# Design review: a minibinder for a Roseibacillus histidine phosphatase family protein

Target sequence: MELFLVRHGKAEDIAPDRTDAGRRLTSKGWKQARAVGRLLVELGHSPDLVLSSPRERARETAAGILHAAALPEQPVVQEWLDFHLHPETVMAELAALPAELERVVLVGHEPSFSALVNWLLGAEAGYCEMKKAALAHFQLAPPSRQGALLKMLVPPRVLIG

Starting binder, 83 residues: MSIEEKIKDQKEKIEAVQEMIEDLKQALKAAKKIQKENGAGKDRRLKQKIRSLESWIEAMEKLLKVLKEELKELEEELKEENN

Computed backbone of the complex, before any changes:
Amino acid sequence: MELFLVRHGKAEDIAPDRTDAGRRLTSKGWKQARAVGRLLVELGHSPDLVLSSPRERARETAAGILHAAALPEQPVVQEWLDFHLHPETVMAELAALPAELERVVLVGHEPSFSALVNWLLGAEAGYCEMKKAALAHFQLAPPSRQGALLKMLVPPRVLIG
Amino acid sequence: MSIEEKIKDQKEKIEAVQEMIEDLKQALKAAKKIQKENGAGKDRRLKQKIRSLESWIEAMEKLLKVLKEELKELEEELKEENN
């Protein structure tokens, strides 16, 4: 399995409904999301599945990725990608996916995504950091901590400047 | 962000969403052409693709409407600030 971790793009400070969950992407956030999708296609990693947290900014990031990859699907929302993500839950959910799903994108949040990256590396906290719209690529054989190989960590600056 | 900066950001978002809608409509048109050529009801995967594109276009058009209304509100706010 090829796992892609994407921190959501730049979001508005205040949602229209004034909730954190309702915060949407800025124009820069949409550019970042589409740049991630274009990079995945250019690298030959067009997604088979894009999973998103329930937060609007994550769903919009996932939509931008799917659009740039020319995929007609909408993002699939998963509650276990929201705040307080547990790394072992993530591995169990990925292991339960059909084996034919080779390229899986997860869109989520900090601090949990940096914690997940460090946990997959067998490291303590503070070694790797995921900036907004950053992309981390792991090869999982199988979906487990022991099966994880970091292939790439790309900061957003590389994607759009 | 200033009101002028918010207006600029909103216009850029509207343009991005409009581009996405047009791309989805072109994909839908192409998929419907193939369906007509192959005979309706024979290709379940193609039928599912068409339904997904229609649903996505509808969702994006709802977002576009909200963004345009918010732009009007921001432009009115700028007029009030300048008075």
């Amino acid at each position: 399995m090829e796992l892609f971790l994407v921190r959501h793009g730049k979001a508005e400070d205040i949602a229209p409904d004034r909730t954190d969950a309702g915060r949407r992407l800025t124009s820069k956030g949409w550019k970042q999301a589409r740049a991630v999708g274009r990079l995945l296609v250019e690298l030959g990693h067009s997604p088979d599945l894009v999973l998103s947290s329930p937060r609007e900014r994550a769903r919009e990031t996932a939509a931008g990725i799917l659009h740039a990859a020319a995929l007609p699907e909408q993002p699939v929302v998963q509650e276990w990608l929201d705040f307080h993500l547990h790394p072992e839950t993530v591995m169990a959910e990925l292991a339960a996916l059909p084996a034919e799903l080779e390229r899986v994108v997860l869109v989520g949040h900090e601090p949990s995504f940096s914690a997940l990256v460090n946990w997959l590396l067998g490291a303590e906290a503070g070694y790797c950091e995921m900036k907004k719209a950053a992309l981390a690529h792991f090869q999982l054989a199988p979906p487990s901590r022991q099966g994880a190989l970091l292939k790439m960590l790309v900061p957003p600056r590389v994607l759009i400047g | 962000m200033s009101i002028e900066e918010k207006i600029k950001d909103q216009k850029e978002k509207i343009e991005a969403v409009q581009e996405m809608i047009e791309d989805l409509k072109q994909a839908l048109k192409a998929a419907k052409k193939i369906q007509k050529e192959n005979g309706a009801g024979k290709d379940r995967r193609l039928k599912q693709k068409i339904r997904s594109l229609e649903s996505w276009i509808e969702a994006m058009e709802k977002l576009l409407k909200v963004l345009k209304e918010e732009l009007k509100e921001l432009e009115e706010e700028l007029k009030e600030e300048n008075n």

The site on this Roseibacillus histidine phosphatase family protein has a polar end, formed by target residues Glu12 and Arg24 to Ser27. Its helical middle presents Trp30, Arg34, Ala63, Leu66 and His67, and its other end is a loop running from Ala70 to Pro75. Binder helix 1 reaches from the polar end to target His67, while helix 2 spans from the Pro72 loop to target Arg24.

All structures and binding outcomes here are computed predictions, untested by experiment. Each variant is made from the parent sequence, meaning the best design so far, and is compared with it.

## The polar end and the two binder helices

The first variant combines K13F and D23E, and predicted binding is sharply reduced. In the parent, binder Lys13 forms a salt bridge with target Glu12, hydrogen bonds to the Leu25 backbone and lies against Thr26, Ser27 and Trp30. Binder Asp23 hydrogen bonds to target His67. Phenylalanine cannot make the lysine's polar contacts, and glutamate lengthens the acid's reach. Either could be costly, but the variant has no reliable modelled placement to inspect.

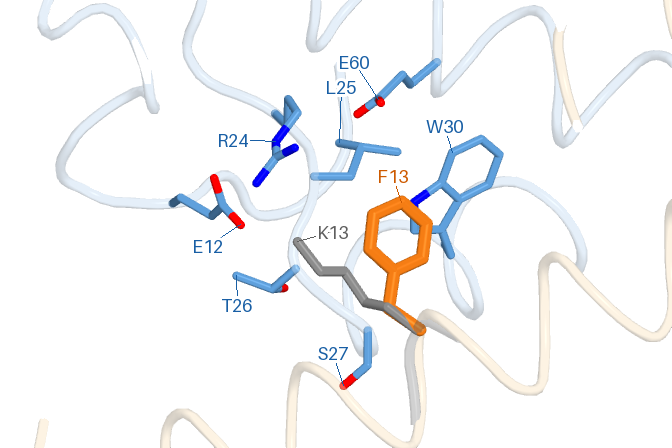
K13F, laid onto the parent's pose, with the old side chain gray, the new one orange, and target Glu12, Leu25, Ser27 and Trp30 among the residues in blue. Here and below, any dashes link polar atoms that lie close in one sampled model; the text goes by what most predictions agree on, which may be fewer bonds.

Pairing L53V with L63F is also predicted to diminish binding greatly. Binder Leu53 rests on target Pro72, while binder Leu63 only grazes target Arg24, Trp30 and Glu60. The new contacts are uncertain. Valine is shorter and less suited to a helix, and a rigid phenyl ring may fit poorly where leucine sits.

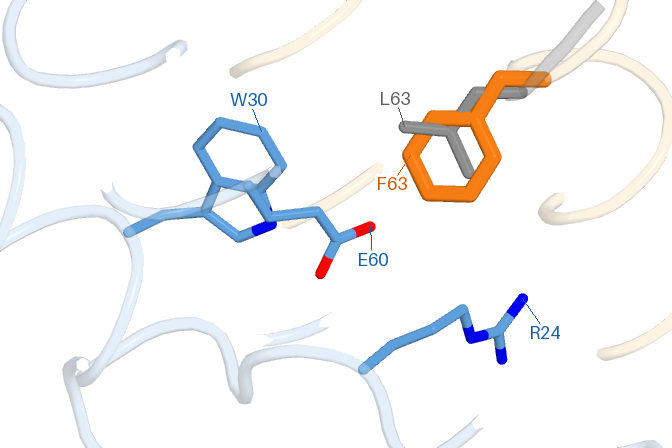
L63F overlaid on the parent's pose, beside target Arg24, Trp30 and Glu60.

With S52Y and L53V, predicted binding is weaker. Binder Ser52 lightly touches target Pro72, Glu73 and Gln74, so this variant adds a large ring beside the loop while shortening the neighbouring leucine. No dependable complex emerges. L53V is now common to two losses, but it has a partner each time and cannot be blamed alone.

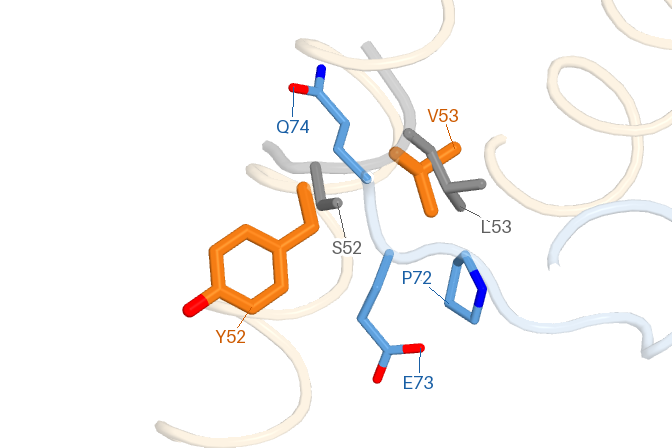
S52Y and L53V next to target Pro72, Glu73 and Gln74.

K13N with L67S leaves predicted binding much weaker. Asparagine is polar but may be too short to reach the target partners of binder Lys13, Glu12 and the Leu25 backbone. Binder Leu67 only brushes target Arg24, though serine there could destabilize the helix. Both explanations are inferences, as the variant's position is unresolved.

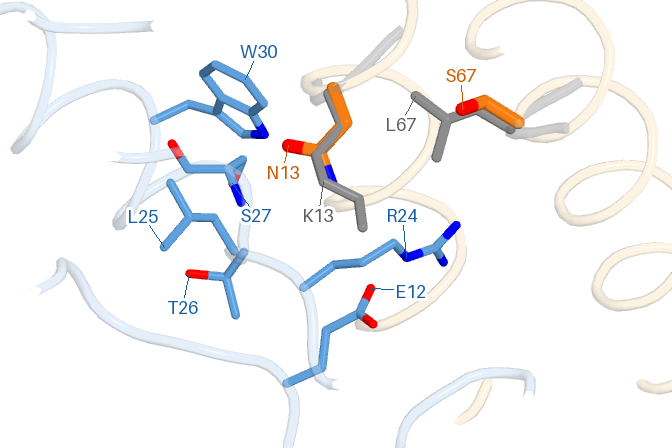
K13N and L67S superimposed on the parent's pose, with target Glu12, Arg24 to Ser27, and Trp30.

## Around target Arg24, Ser27 and Arg34

The combination of L63F and E70L reduces predicted binding. Binder Glu70 forms a salt bridge with target Arg24 that leucine cannot keep, and position 63 again gains a ring near target Trp30. Without a trustworthy model of the complex, lost charge and added bulk remain equally possible causes.

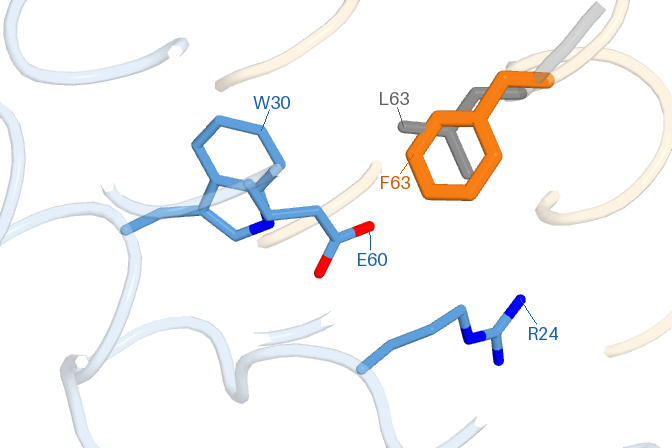
L63F placed on the parent's pose, near target Arg24, Trp30 and Glu60.

D9M and E19Q together are predicted to diminish binding severely. Binder Asp9 sits close to the like charge of target Glu12, but it also hydrogen bonds to the side chain and backbone of target Ser27. Methionine removes the repulsion along with the carboxylate, while glutamine gives up the salt bridge from binder Glu19 to target Arg34. The variant cannot be placed reliably; plausibly the polar losses outweigh any relief.

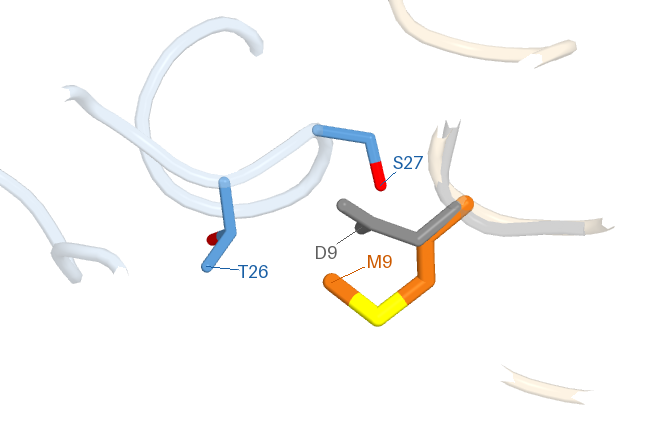
D9M laid onto the parent's pose, beside target Thr26 and Ser27.

For E19A with E70S, predicted binding is reduced. These mutations remove the binder acids that pair with target Arg34 and Arg24. The binding arrangement becomes uncertain, which suggests that at least one acid helps to position this parent.

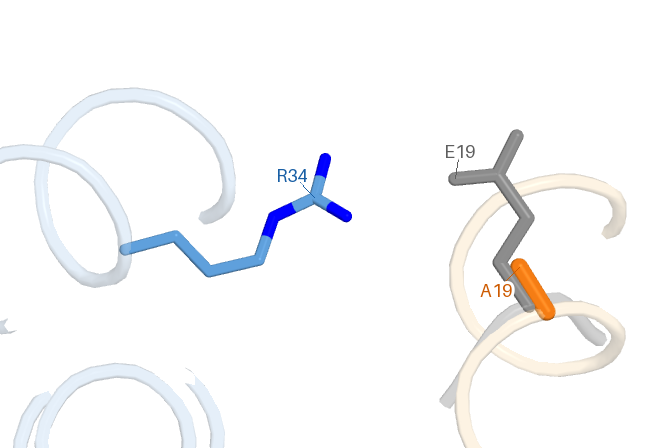
E19A overlaid on the parent's pose, with target Arg34.

A variant carrying K13F and A16I has weaker predicted binding. It again loses the polar group of binder Lys13, and it puts a branched side chain in place of binder Ala16, which just reaches target Arg34. The model is too uncertain to show whether isoleucine fills space or crowds it.

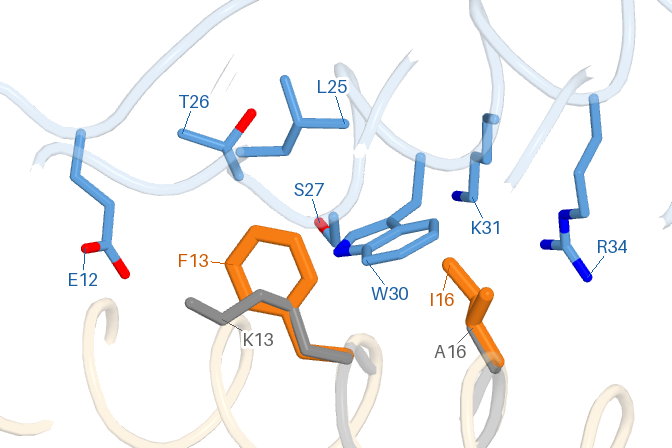
K13F and A16I superimposed on the parent's pose, with target residues including Glu12, Trp30, Lys31 and Arg34.

When A16P accompanies E70Q, predicted binding is greatly reduced. Proline lacks the backbone NH that a helix uses for hydrogen bonding, so it probably distorts helix 1 in the middle of its binding face. Glutamine also neutralizes the partner of target Arg24. No credible placement is available to confirm either effect.

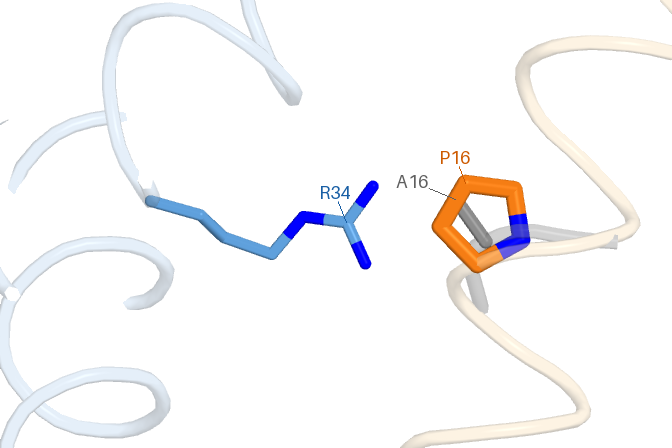
A16P placed on the parent's pose, near target Arg34.

## Target His67 and the Pro72 loop

K6R with A27W is predicted to boost binding greatly. Binder position 6 has no persistent target contact as either lysine or arginine. Binder Ala27 has none either, but tryptophan there reaches target His67, Ala70 and Pro72. A broad ring covering this surface is the likelier explanation, although the two mutations are not tested apart. Both pass into the parent sequence.

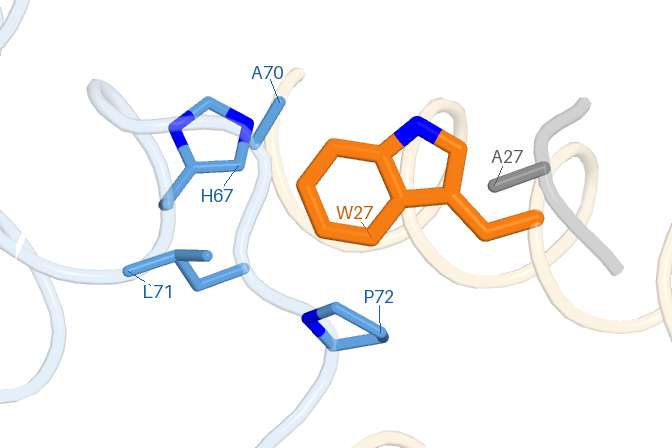
A27W beside target His67, Ala70, Leu71 and Pro72.

Adding W56F and L67Q improves predicted binding, and both are kept. Binder Phe56 retains the tryptophan's contacts with target Ala63, Leu66, Pro72, Glu73 and Gln74, giving up only His67. Binder position 67 trades a faint contact with target Arg24 for one with Trp30.

Elsewhere, binder Val17 and Leu63 now meet target Trp30, and binder Glu70 meets target Pro16. Binder Lys13 is no longer near the like charge of target Arg24, while binder Trp27 loses target Pro72. These scattered changes suggest that the binder settles a little differently, covering Trp30 more fully.

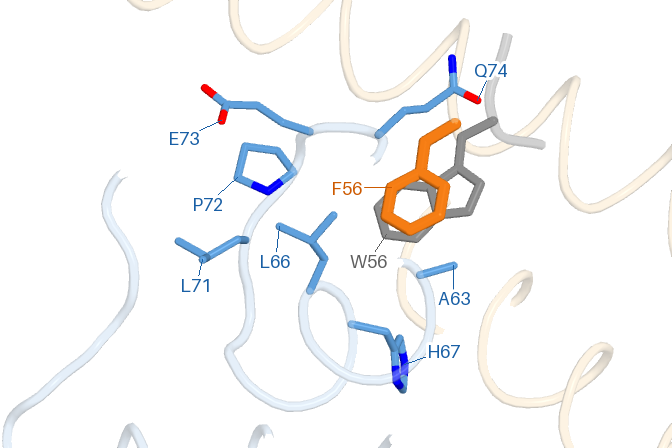
W56F among target Ala63, Leu66, His67 and Leu71 to Gln74.

With S52M and S55G, predicted binding is stronger. Binder Met52 lies against target Pro72 and Glu73, which serine hardly reaches. Binder Gly55 lacks the serine hydroxyl but still hydrogen bonds to target Gln74, through its backbone. The gain may come from a flexible, nonpolar side chain covering more of the loop. This variant becomes the parent sequence.

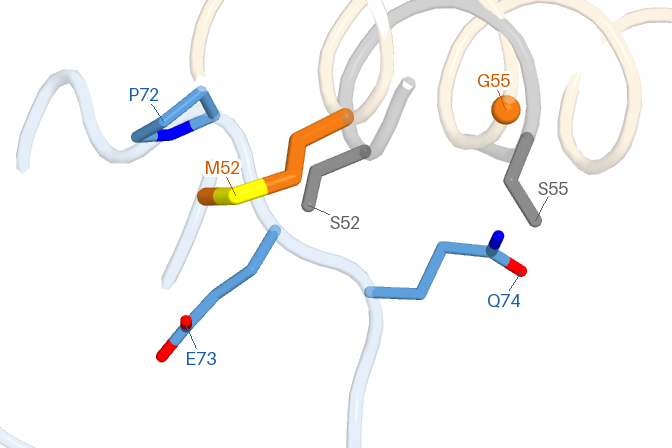
S52M and S55G alongside target Pro72, Glu73 and Gln74.

The pair A59L and V66A is predicted to boost binding. Where binder Ala59 skims target Gln74, leucine extends to Pro75, a suitable nonpolar partner. Binder position 66 stays in marginal contact with target Arg24. Binder Leu63 gains contact with target Glu60, and the hydrogen bond from binder Gly55 disappears, so added packing appears to outweigh that bond. Both mutations are carried forward.

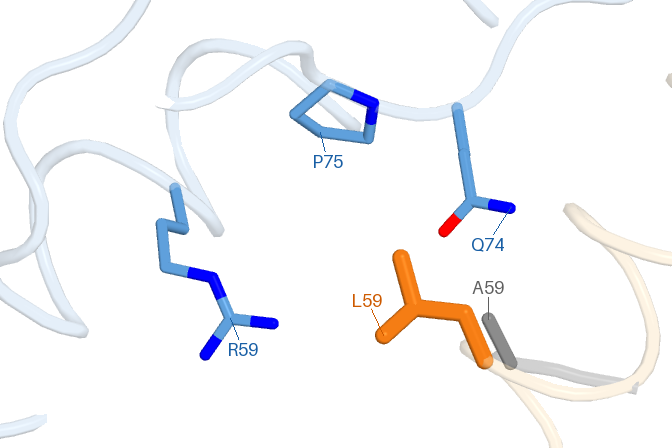
A59L with target Arg59, Gln74 and Pro75.

After K49Y and E69K, predicted binding is far weaker, and the parent stays as it is. Binder Lys49 leans on target Pro72, whereas binder Glu69 makes no lasting target contact. Tyrosine may fit the loop poorly, or the charge reversal may disturb the binder's electrostatics. The variant has no dependable placement, and the contacts do not explain so large a loss.

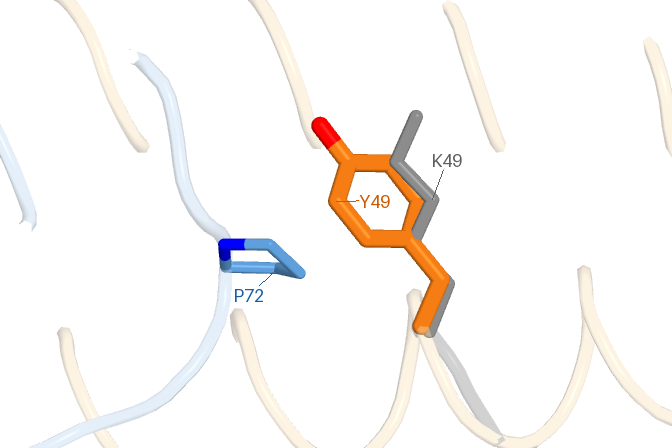
K49Y laid onto the parent's pose, beside target Pro72.

D23A plus F56L sharply reduces predicted binding. Alanine cannot keep the hydrogen bond from binder Asp23 to target His67. Leucine offers less surface than binder Phe56 to the patch formed by target Ala63, Leu66 and Pro72 to Gln74. The complex is no longer modelled with confidence, and either change could be responsible.

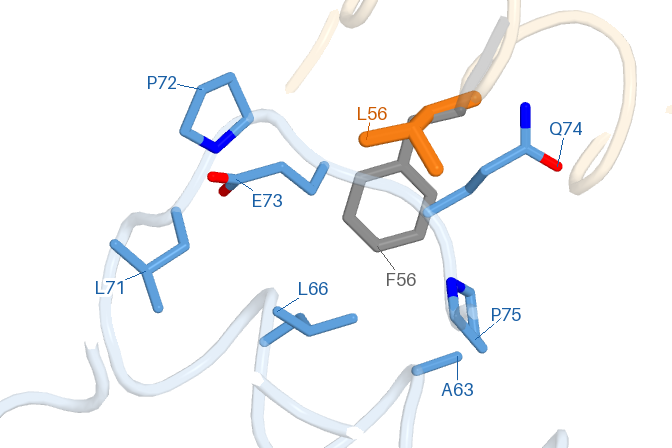
F56L overlaid on the parent's pose, with target Ala63, Leu66 and Leu71 to Pro75.

## The two ends of the site

E12G with K13Q leaves predicted binding essentially unchanged, so the parent is retained. Glycine loses the hydrogen bond from binder Glu12 to target Ser27. Binder Gln13 replaces the salt bridge to target Glu12 with a hydrogen bond, keeps the bond to the Leu25 backbone and still lies on Thr26 and Trp30.

Binder Ala16 and Met20 gain contacts with target Trp30 and Ala63, respectively. Binder Asp9 loses its packing against target Ser27, and binder Glu70 its salt bridge to target Arg24. Gains may offset losses, but the result suggests that length and hydrogen bonding matter more than charge at position 13.

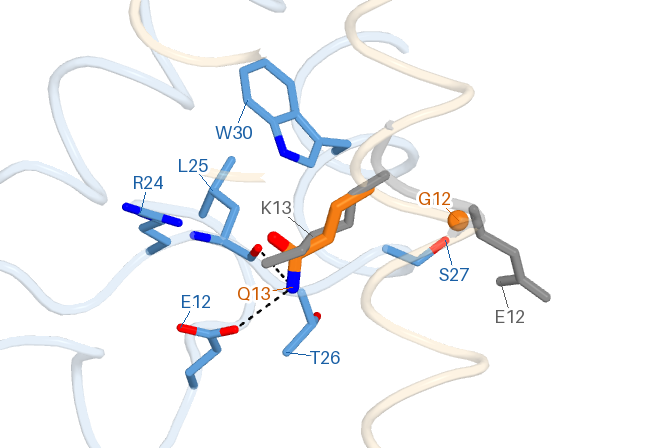
K13Q and E12G near target Glu12, Arg24 to Ser27, and Trp30.

Combining W27H with M52F weakens predicted binding. Binder His27 holds no steady contact, whereas tryptophan covers target His67 and Ala70. Binder Phe52 touches the same target residues as methionine, Pro72 and Glu73, and binder Leu24 picks up target His67. The smaller ring at position 27 is therefore the more likely cause, though it is not tested alone.

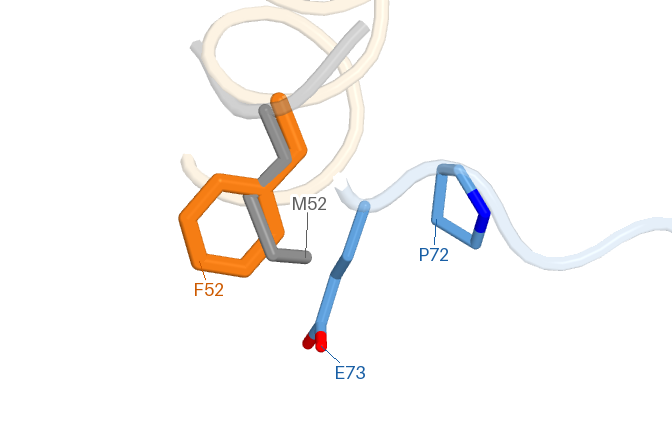
M52F beside target Pro72 and Glu73.

## The whole interface

The best design is the parent sequence established by A59L and V66A, which also carries K6R, A27W, S52M, S55G, W56F and L67Q. Its predicted binding is much stronger than that of the starting binder, and its interface is modelled with confidence.

Final sequence: MSIEERIKDQKEKIEAVQEMIEDLKQWLKAAKKIQKENGAGKDRRLKQKIRMLEGFIELMEKLLKAQKEELKELEEELKEENN

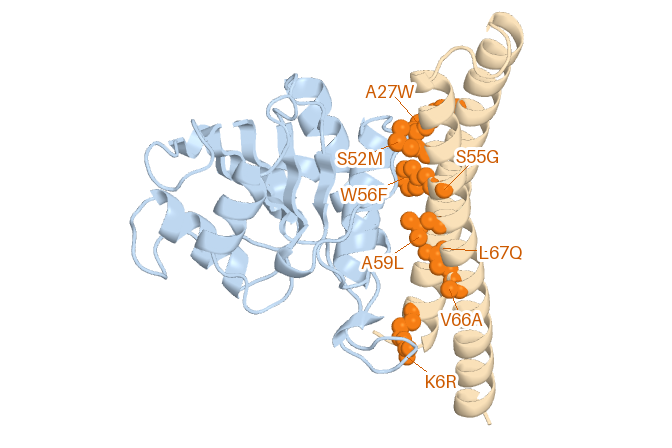
The final complex, with the target pale blue, the binder pale orange and side chains that differ from the start as orange spheres.

The predictions favor broad nonpolar coverage of target His67 and the Ala70 to Pro75 loop. On the binder, that means a large aromatic such as tryptophan at 27, methionine at 52, phenylalanine at 56 and leucines at 53 and 59, with Lys49 also resting on the loop. In the middle, binder Val17, Met20, Met60 and Leu63 surround target Trp30 with hydrophobic side chains.

They also favor keeping hydrogen bonds from binder Asp23 to target His67, from binder Asp9 to target Ser27, and from a long polar residue at 13, lysine or glutamine, to target Glu12 and the Leu25 backbone. The salt bridges to the target's arginines look more negotiable: that of binder Glu19 is absent from the final interface, and one variant loses that of binder Glu70 at no net predicted cost.

Binder changes that the predictions disfavor include phenylalanine or asparagine at 13, proline within helix 1, smaller side chains at 23, 27 or 53, leucine at 56, and aromatic rings at 49 or 63. Every mutation here comes with a partner, so each single-position preference remains an inference.